Substitutions round by round: an antibody against the exodeoxyribonuclease VII small subunit

The target is the exodeoxyribonuclease VII small subunit (the chain shown may be one domain of it): MKNDKTNEKTIEQMMAELNERIAWFQGDDFNLDEAKQRFTEAQQLAKEIAAALDDMQHDITVLSEDFSA

The starting binder is an antibody Fv with a heavy chain (HC) and a light chain (LC), each numbered sequentially from its first residue: VH: QVQLQQSGAELAKPGASVNLSCKASGYDFTHNYMHWVKQRPGQGLEWIGYIRILFGLLSYNQQFKDKATLTADKSSSTAYMQLSRLTYEDSSVYYCARAKLDDDGYTKGLDVWGTGTTVTVSS VL: DVLMTQIPLSLPVSLGDQASISCRSSQNLLKSNGNEYIEWYLQKPGQSPKLLIYKVSNRASGVPDRFSGSGSGTDFTLKISRVEAEDLGVYYCFQDRLFKQTFGSGTKLEIK

The predicted pose of the binder on its target:
Amino acid sequence: MKNDKTNEKTIEQMMAELNERIAWFQGDDFNLDEAKQRFTEAQQLAKEIAAALDDMQHDITVLSEDFSA
Amino acid sequence: QVQLQQSGAELAKPGASVNLSCKASGYDFTHNYMHWVKQRPGQGLEWIGYIRILFGLLSYNQQFKDKATLTADKSSSTAYMQLSRLTYEDSSVYYCARAKLDDDGYTKGLDVWGTGTTVTVSS
Amino acid sequence: DVLMTQIPLSLPVSLGDQASISCRSSQNLLKSNGNEYIEWYLQKPGQSPKLLIYKVSNRASGVPDRFSGSGSGTDFTLKISRVEAEDLGVYYCFQDRLFKQTFGSGTKLEIK
């Protein structure tokens, strides 16, 4: 129970971070010199968010198996 | 040559706090995870938590959530762990360990370890 | 939380023997992406742990091919085909979920 709430907060923080990084590309500070590094960092964060969601989905699967017994 | 250099031994009294450091060299400190692990004398390994350096994201073992505080200083490539309200049960060796990212958003395990910092809590 | 149970707690061997160490998880570790995040570590006396195996069966850089990992679901095994003196120490399994990391209790590999 407590782990699930902690995981949700972490994922929310990661998603907020991703949104902020995406917003840079739409903002006044956009420039091509920085764009490649920032894109790579955003891609990496997106992969880590997907891994976090996969880890959270695993907990849901374990809970459903308990009810099926 | 990837290295994690940990701070020296700590002697502390019950109720005090200590701050342990882990200085990284030879790799990109900000793009990896840093984990902390406890080992009591003659005992096994206990996972404490990690910090994802670039994003400042934290995860803690539930048992250590109120005991340990993980931070990092990107400019000095140093990770820190503060242990608070020390008790005799906190007397241990504490390791930092890097986790290298894999292409699936997970890591390839704790592939580089520091040499450990011994904390002794004694009155 | 995930409990990781290692068997045996102590494994006496002669040099050159084959050794097998088991690690059992209290829950199925197979993720929806098809992977299991199980690692094996060796800690020699007076030293820091060293990574041997990640994702069940992948050897870490510099690890000899006499070490192999296998298993799925809840049961995982580390095998050493020919034990050498440098292999003695305590072996730990580790389940490396993103938010629920847990070490096993350890298995001491020692001379008979």
């Amino acid at each position: 129970m407590k782990n699930d709430k902690t995981n949700e907060k972490t994922i929310e923080q990661m998603m907020a971070e991703l949104n902020e990084r995406i917003a840079w590309f739409q903002g006044d500070d956009f420039n091509l010199d920085e764009a490649k590094q920032r894109f790579t960092e955003a891609q990496q964060l997106a992969k880590e968010i997907a891994a976090a969601l996969d880890d959270m989905q695993h907990d849901i699967t374990v809970l459903s198996e308990d009810f099926s017994a | 040559q990837v290295q994690l250099q940990q701070s020296g031994a700590e002697l502390a009294k019950p109720g005090a706090s200590v701050n342990l450091s882990c200085k990284a060299s030879g790799y990109d400190f900000t793009h990896n995870y840093m984990h902390w692990v406890k080992q009591r004398p003659g005992q096994g390994l206990e996972w404490i938590g990690y910090i994802r350096i670039l994003f400042g994201l934290l995860s803690y073992n539930q048992q250590f959530k109120d005991k340990a505080t993980l931070t990092a200083d990107k400019s000095s490539s140093t990770a820190y762990m503060q242990l608070s309200r020390l008790t005799y049960e906190d007397s241990s060796v504490y390791y930092c360990a890097r986790a290298k990212l894999d292409d699936d958003g997970y890591t390839k395990g704790l592939d580089v370890w520091g040499t450990g910092t011994t904390v002794t809590v004694s009155s | 939380d995930v409990l990781m149970t290692q068997i045996p707690l102590s494994l006496p061997v002669s040099l050159g023997d084959q050794a097998s160490i088991s690690c059992r998880s209290s829950q199925n570790l197979l993720k929806s992406n098809g992977n299991e995040y199980i690692e094996w570590y060796l800690q020699k006396p007076g030293q820091s742990p060293k990574l041997l195996i990640y994702k069940v069966s992948n050897r870490a850089s510099g690890v000899p091919d006499r070490f192999s990992g296998s298993g799925s679901g809840t049961d995982f095994t580390l095998k050493i085909s020919r034990v050498e003196a440098e292999d003695l120490g305590v072996y730990y399994c580790f389940q490396d979920r993103l938010f629920k990391q847990t070490f096993g209790s350890g298995t001491k590999l020692e001379i008979k």

Every structure, gain, loss and tie reported here was computed, not measured.

Round 1 tested a single substitution in the third LC loop. Following LC phenylalanine 99 to glutamine, the binder was predicted to bind the target less tightly. Phe99 had packed against target Asn7, Thr10, Ala52 and Asp55, whereas Gln99 made only slight contact with Ala52 and Asp55. Neighboring LC Leu98 also lost its packing on those two residues, and HC Tyr106 moved its hydrogen bond from target Asp54 to Asp55. A likely reason is that a polar side chain was a poor substitute for a large hydrophobic one here. The starting design stayed the incumbent.

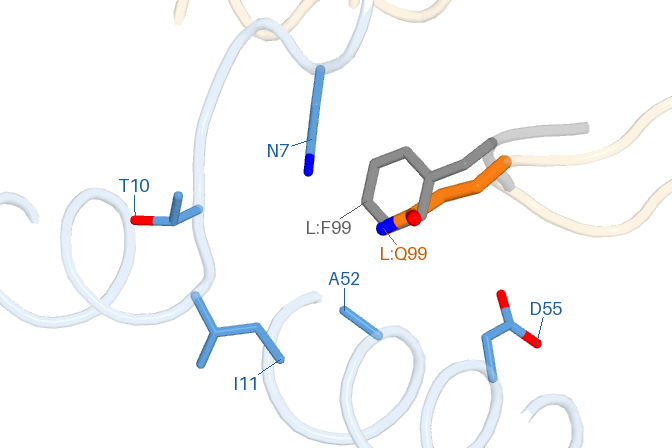
Close-up of LC phenylalanine 99 to glutamine, with the old side chain in gray, the new one in orange and target residues Asn7, Thr10, Ile11, Ala52 and Asp55 in blue. Here and below, any dashes link polar atoms that lie close in one sampled model; a bond that most other predictions lack is treated as absent in the text.

Round 2 changed one residue in the third HC loop and one in the first LC loop. Once HC tyrosine 106 to aspartate and LC serine 32 to glycine were introduced together, the predicted interaction with the target weakened. Tyr106 had packed on target Ala51, hydrogen-bonded to that residue's backbone and hydrogen-bonded to Asp54; Ser32 had also hydrogen-bonded to Asp54. Neither replacement could be placed with confidence. Losing the tyrosine's aromatic contact may have contributed, but the pair cannot be split. The incumbent was unchanged.

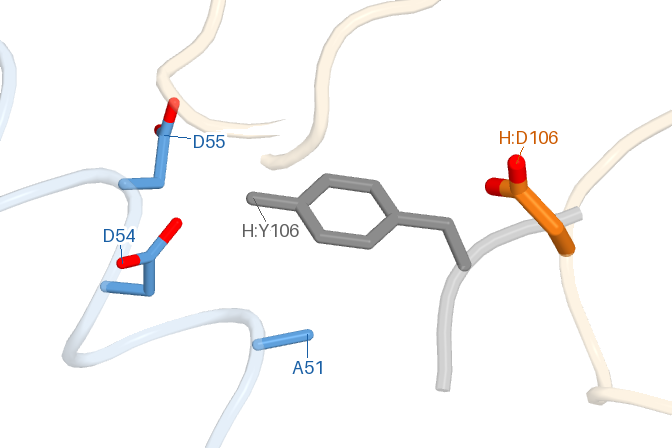
Close-up of HC tyrosine 106 to aspartate, with target residues Ala51, Asp54 and Asp55.

Round 3 returned to the third LC loop with two substitutions. The engagement of the variant carrying LC arginine 97 to tyrosine and LC phenylalanine 99 to arginine likely faded. Arg97 had formed salt bridges with target Asp55 and Asp59, hydrogen-bonded to the backbone of Asp55 and packed on Asp55 and His58. Phe99 had its hydrophobic contacts from round 1. The model gave no dependable position for either new side chain. Tyrosine cannot replace arginine's positive charge beside two acidic residues, which may explain part of the loss, though the two edits were not tested apart. The starting design remained the incumbent.

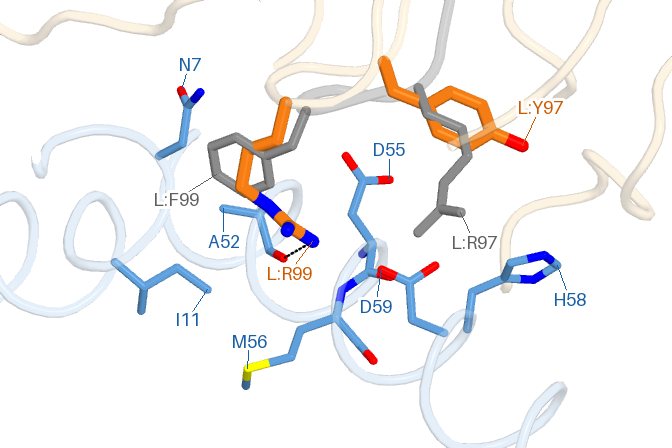
Close-up of LC arginine 97 to tyrosine and LC phenylalanine 99 to arginine, with target residues Asn7, Ile11, Ala52, Asp55, Met56, His58 and Asp59.

Round 4 made a small change in the first LC loop. In comparison to the incumbent, the binder carrying LC leucine 29 to valine showed a predicted loss of affinity for the target. Leu29 had only grazed target His58, and Val29 had no reliably modelled position. Valine is slightly smaller but just as hydrophobic, and such a minor contact does not explain the result. The incumbent stood.

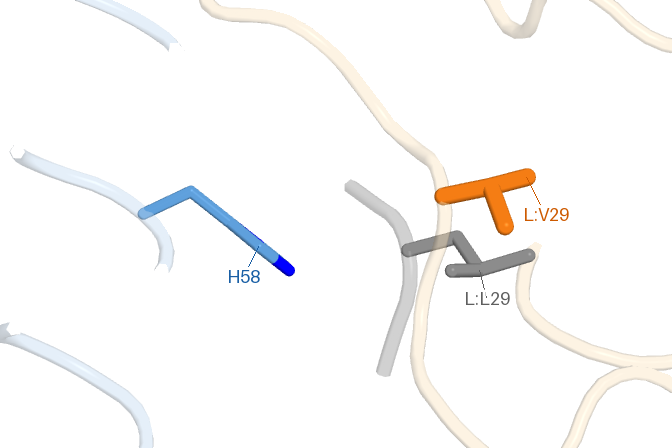
Close-up of LC leucine 29 to valine, with target residue His58.

Round 5 tested a residue in the third LC loop, between Arg97 and Phe99. Following LC leucine 98 to proline, the binder was predicted to bind the target more tightly. Leu98 had packed on target Ala51, Ala52 and Asp55; Pro98 kept Ala52 and Asp55. Elsewhere, HC His31 gained a hydrogen bond to target Glu41, while HC Tyr60 packed on target Lys5 and the backbone of HC Lys65 hydrogen-bonded to it. Against that, HC Tyr106 lost its hydrogen bonds to Ala51 and Asp54, and LC Arg97 lost its bond to the backbone of Asp55. Proline's rigidity may have suited the loop, but the mixed contacts do not settle it. The design with Pro98 became the incumbent.

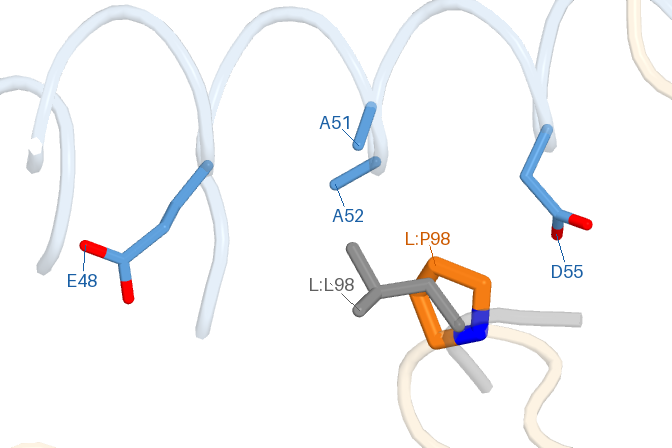
Close-up of LC leucine 98 to proline, with target residues Glu48, Ala51, Ala52 and Asp55.

Round 6 moved to the second HC loop. Once HC phenylalanine 55 to methionine was introduced, the predicted interaction with the target weakened greatly. Phe55 had packed against target Glu17, Arg21 and Leu45, and Met55 could not be placed confidently. Methionine is hydrophobic too, so the missing aromatic ring is the likelier reason. The incumbent kept Phe55.

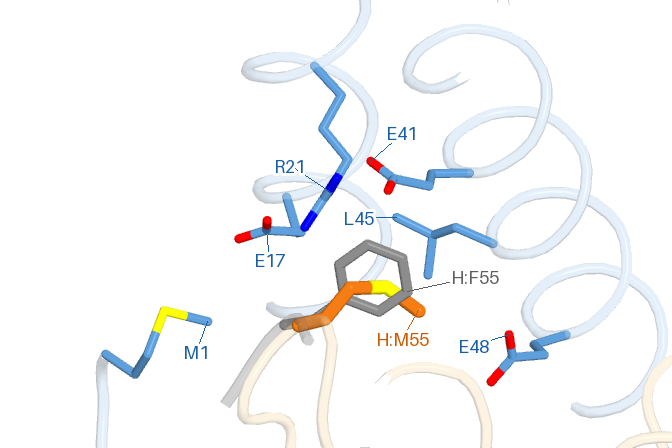
Close-up of HC phenylalanine 55 to methionine, with target residues Met1, Glu17, Arg21, Glu41, Leu45 and Glu48.

Round 7 paired substitutions in the first and second HC loops. The engagement of the variant carrying HC histidine 31 to glutamine and HC arginine 52 to histidine likely faded by a wide margin. His31 had hydrogen-bonded to and packed on target Glu41, while Arg52 had packed on and formed a salt bridge with target Glu48. Neither replacement had a trustworthy modelled position. Histidine carries a positive charge less reliably than arginine, which may have hurt beside Glu48, but the share owed to each edit is unknown. Both original residues stayed in the incumbent.

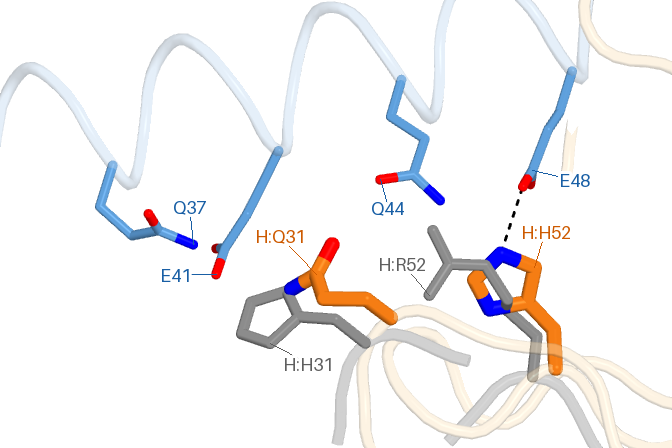
Close-up of HC histidine 31 to glutamine and HC arginine 52 to histidine, with target residues Gln37, Glu41, Gln44 and Glu48.

Round 8 placed a charge in the second HC loop. In comparison to the incumbent, the binder carrying HC leucine 54 to arginine showed a large predicted loss of affinity for the target. Leu54 had packed on target Glu41. An arginine might be expected to pair with that acid, but the model found no confident position for it, so the contacts leave the loss unexplained. Leu54 was retained.

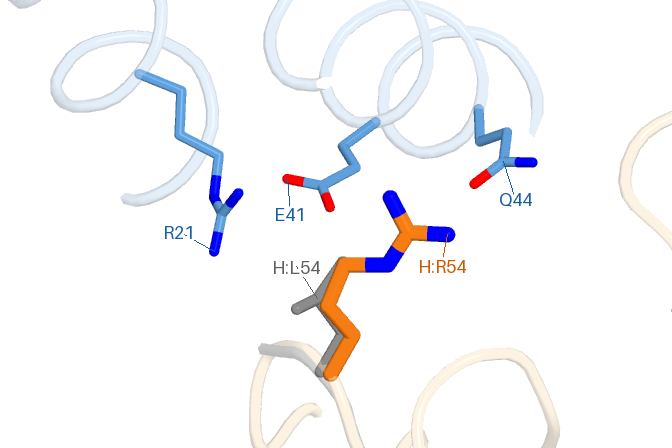
Close-up of HC leucine 54 to arginine, the variant laid onto the earlier design's pose, with target residues Arg21, Glu41 and Gln44.

Round 9 combined a change in the third HC loop with one in the first LC loop. Following HC aspartate 103 to tyrosine and LC asparagine 28 to histidine, the binder was predicted to bind the target less tightly. The listed contacts were the same before and after: the backbone of HC residue 103 hydrogen-bonded to target Lys47, and LC residue 28 lightly touched target His58. Removing aspartate's negative charge near Lys47 is one possible cause, but the contacts do not show it, nor do they separate the edits. The incumbent did not change.

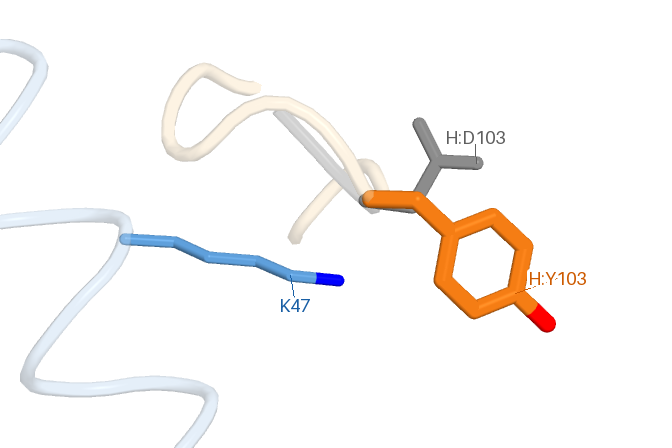
Close-up of HC aspartate 103 to tyrosine, with target residue Lys47.

Round 10 made two substitutions in the LC, in its first and third loops. Once LC leucine 30 to tryptophan and LC phenylalanine 99 to glycine were introduced, the predicted interaction with the target weakened greatly. Leu30 had made only slight contact with target His58. Phe99, in this incumbent, had packed on target Asn7, Thr10, Ile11 and Ala52. Neither new residue was positioned with confidence. Glycine has no side chain to fill the space left by phenylalanine, a plausible contributor, though tryptophan 30 may have done harm as well. The incumbent held.

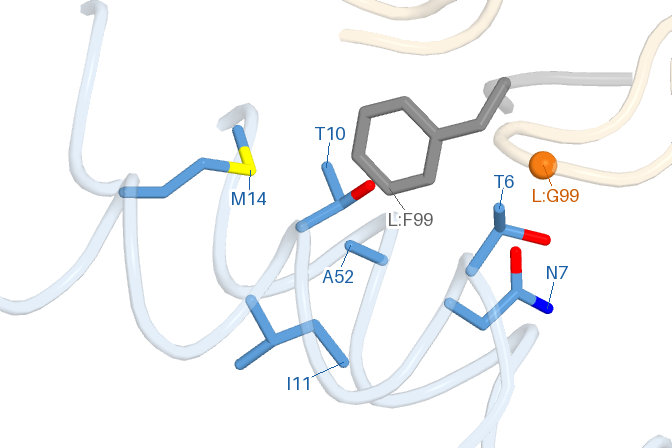
Close-up of LC phenylalanine 99 to glycine, with target residues Thr6, Asn7, Thr10, Ile11, Met14 and Ala52.

Round 11 altered two adjacent residues in the third HC loop. The engagement of the variant carrying HC glycine 105 to methionine and HC tyrosine 106 to arginine likely faded by a wide margin. Gly105 had lightly touched target Lys47, Glu48 and Ala51, and Tyr106 had packed on Ala51. The model was unsure where both replacements sat. Loss of the tyrosine's aromatic packing would fit this result and round 2 alike, but methionine's added bulk at 105 could also matter. Neither edit was carried forward.

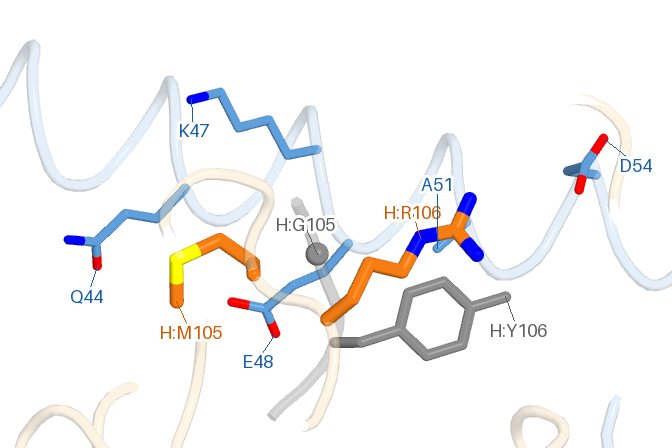
Close-up of HC glycine 105 to methionine and HC tyrosine 106 to arginine, with target residues Gln44, Lys47, Glu48, Ala51 and Asp54.

Round 12 joined a second-loop change to a third-loop change in the HC. In comparison to the incumbent, the binder carrying HC phenylalanine 55 to proline and HC leucine 101 to methionine showed a large predicted loss of affinity for the target. Phe55 had packed on target Glu17, Arg21 and Leu45, and Leu101 on target Gln44 and Glu48. No confident placement emerged for either new side chain. Losing the aromatic ring at 55 probably mattered, as in round 6, but the effect of methionine 101 remains unknown. The incumbent kept both original residues.

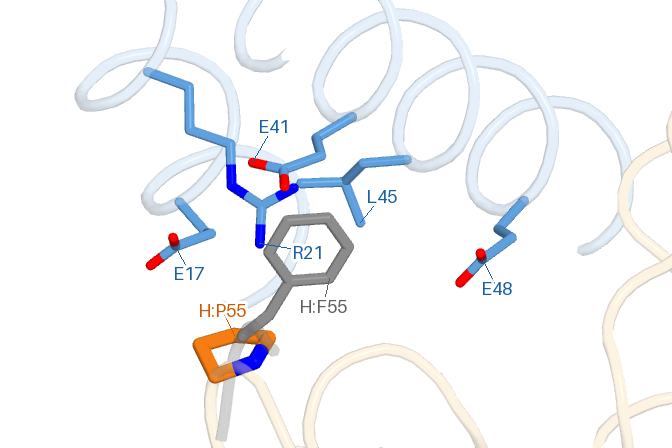
Close-up of HC phenylalanine 55 to proline, with target residues Glu17, Arg21, Glu41, Leu45 and Glu48.

Round 13 tested a subtle change in the second HC loop. Following HC leucine 57 to isoleucine, the binder was predicted to bind the target more tightly. Leu57 had packed on target Gln13 and Met14; Ile57 kept Met14, and nearby HC Leu54 gained packing on target Arg21. The two side chains match in size and hydrophobicity, so the difference in shape may be what counted, although the contacts offer only weak support. The incumbent now carried LC Pro98 and HC Ile57.

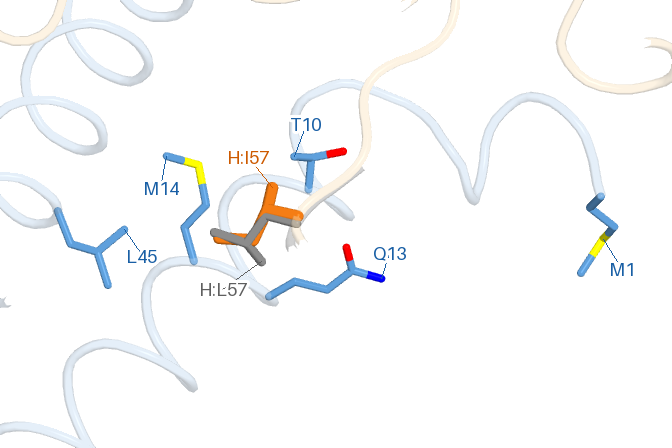
Close-up of HC leucine 57 to isoleucine, with target residues Met1, Thr10, Gln13, Met14 and Leu45.

Round 14 came back to HC position 55. Once HC phenylalanine 55 to arginine was introduced, the predicted interaction with the target weakened greatly. The phenylalanine's packing on target Glu17, Arg21 and Leu45 was given up for a side chain with no reliable modelled position. Arginine brings charge but no aromatic ring, and the ring again seems the likelier need. Phe55 stayed.

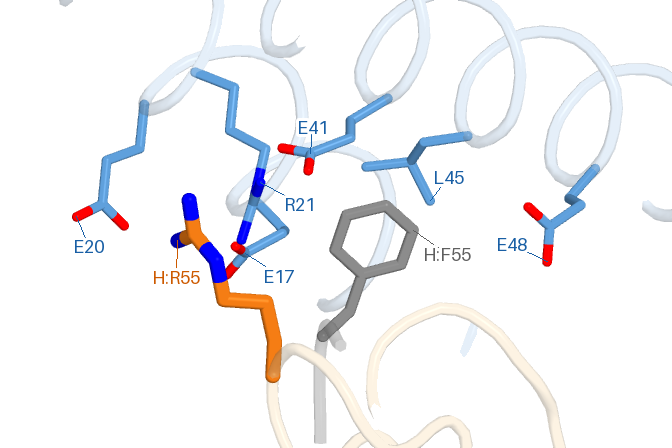
Close-up of HC phenylalanine 55 to arginine, the variant laid onto the earlier design's pose, with target residues Glu17, Glu20, Arg21, Glu41, Leu45 and Glu48.

Round 15 revisited the third LC loop. The engagement of the variant carrying LC phenylalanine 99 to methionine likely remained steady. Both side chains packed on target Asn7, Thr10, Ile11 and Ala52. Methionine is long and hydrophobic, which probably let it cover the same patch without an aromatic ring. With no predicted advantage, it was not adopted, and the incumbent kept Phe99.

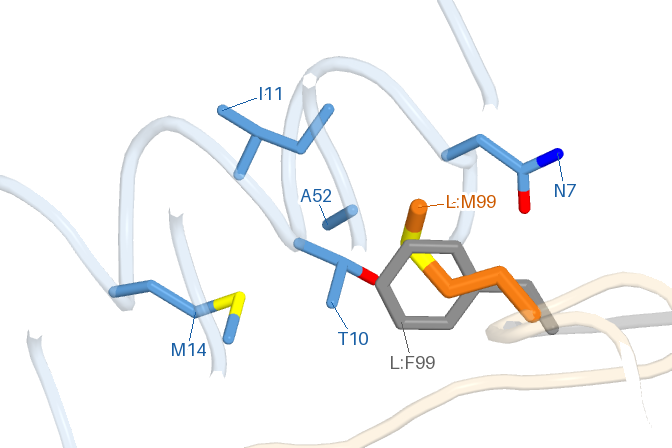
Close-up of LC phenylalanine 99 to methionine, with target residues Asn7, Thr10, Ile11, Met14 and Ala52.

Round 16 tried another side chain at HC position 55. In comparison to the incumbent, the binder carrying HC phenylalanine 55 to lysine showed a large predicted loss of affinity for the target. Lys55 still packed on target Glu17 and gained a salt bridge with Glu20, but contact with Arg21 and Leu45 was gone. HC Arg52 now formed a salt bridge with Glu17 while sitting close to the like charge of Arg21, HC Ile57 packed on Thr10, and HC His31 lost its contacts with Gln37 and Glu41. The new charge pairs apparently did not repay the lost aromatic packing. The incumbent was unchanged.

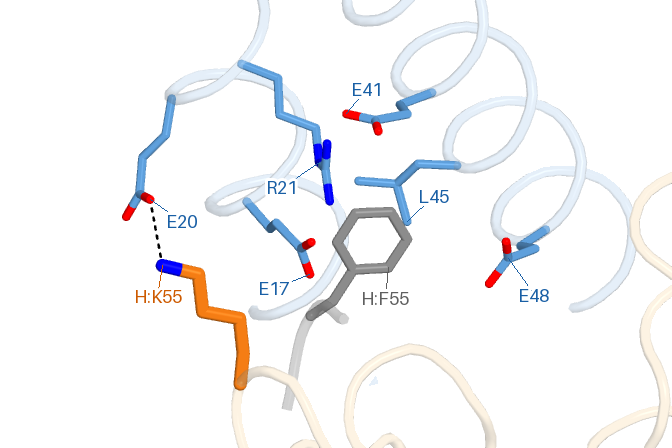
Close-up of HC phenylalanine 55 to lysine, with target residues Glu17, Glu20, Arg21, Glu41, Leu45 and Glu48.

Round 17 paired a second-loop HC change with a first-loop LC change. Following HC leucine 58 to lysine and LC lysine 31 to arginine, the binder was predicted to bind the target more tightly. HC residue 58 lightly touched target Thr10 before and after. LC residue 31 kept its salt bridge with target Asp55, and as arginine it also packed on His58; LC Lys100 gained a salt bridge with Asp55. Arginine's larger charged group may have helped, but lysine 58 was never tested alone. Both edits joined Pro98 and Ile57 in the new incumbent.

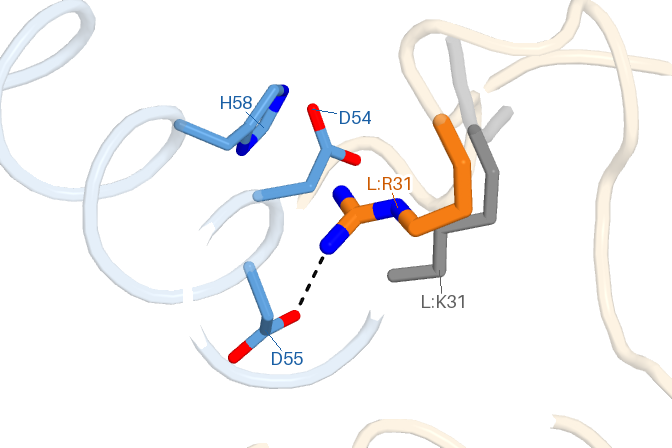
Close-up of LC lysine 31 to arginine, with target residues Asp54, Asp55 and His58.

Round 18 repeated an earlier substitution on this newer background. Once HC leucine 54 to arginine was introduced, the predicted interaction with the target weakened greatly. Leu54 had packed on target Arg21 and Glu41. Arg54 packed on Glu41 and formed a salt bridge with it, and the backbone of LC Leu30 gained a hydrogen bond to His58. However, HC His31 lost its contacts with Glu41, and LC Lys100 lost its salt bridge with Asp55. The new charge pair probably did not make up for these losses. Leu54 was kept.

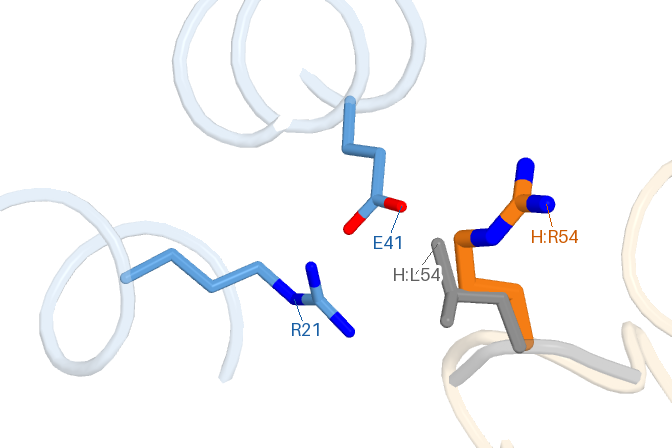
Close-up of HC leucine 54 to arginine, with target residues Arg21 and Glu41.

The overall best was therefore the design from round 17, carrying HC Ile57 and Lys58 with LC Arg31 and Pro98. It was predicted to bind far better than the starting design, with moderate confidence in its modelled interface: VH: QVQLQQSGAELAKPGASVNLSCKASGYDFTHNYMHWVKQRPGQGLEWIGYIRILFGIKSYNQQFKDKATLTADKSSSTAYMQLSRLTYEDSSVYYCARAKLDDDGYTKGLDVWGTGTTVTVSS VL: DVLMTQIPLSLPVSLGDQASISCRSSQNLLRSNGNEYIEWYLQKPGQSPKLLIYKVSNRASGVPDRFSGSGSGTDFTLKISRVEAEDLGVYYCFQDRPFKQTFGSGTKLEIK

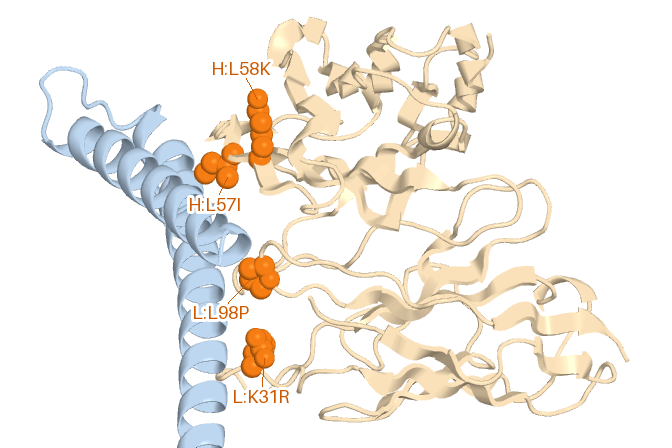
The whole final complex, with the target in pale blue, the binder in pale orange and the side chains that differ from the start as orange spheres.

What does this target want from a binder? On the HC side, the predictions most clearly favor an aromatic residue at 55, against target Glu17, Arg21 and Leu45. Methionine, arginine and lysine each brought a large predicted loss there, as did proline alongside a second edit. Position 54 favors leucine over arginine, even when the arginine reaches Glu41, and position 57 favors isoleucine over leucine. Tyrosine at 106, packed on Ala51, looks worth keeping, as do His31 near Glu41 and Arg52 near Glu48, but the evidence for all three comes from paired edits.

On the LC side, position 99 favors a sizeable hydrophobic side chain: phenylalanine and methionine were predicted to be equals, glutamine was worse, and arginine and glycine failed only in company with other edits. Proline is favored at 98, and leucine over valine at 29, for reasons the contacts leave open. Positive side chains at 31, 97 and 100 suit the acidic target residues Asp55 and Asp59, with arginine at 31 promising but untested apart from HC Lys58. The main thing to avoid is trading hydrophobic or aromatic packing for charge merely because an acidic residue lies nearby.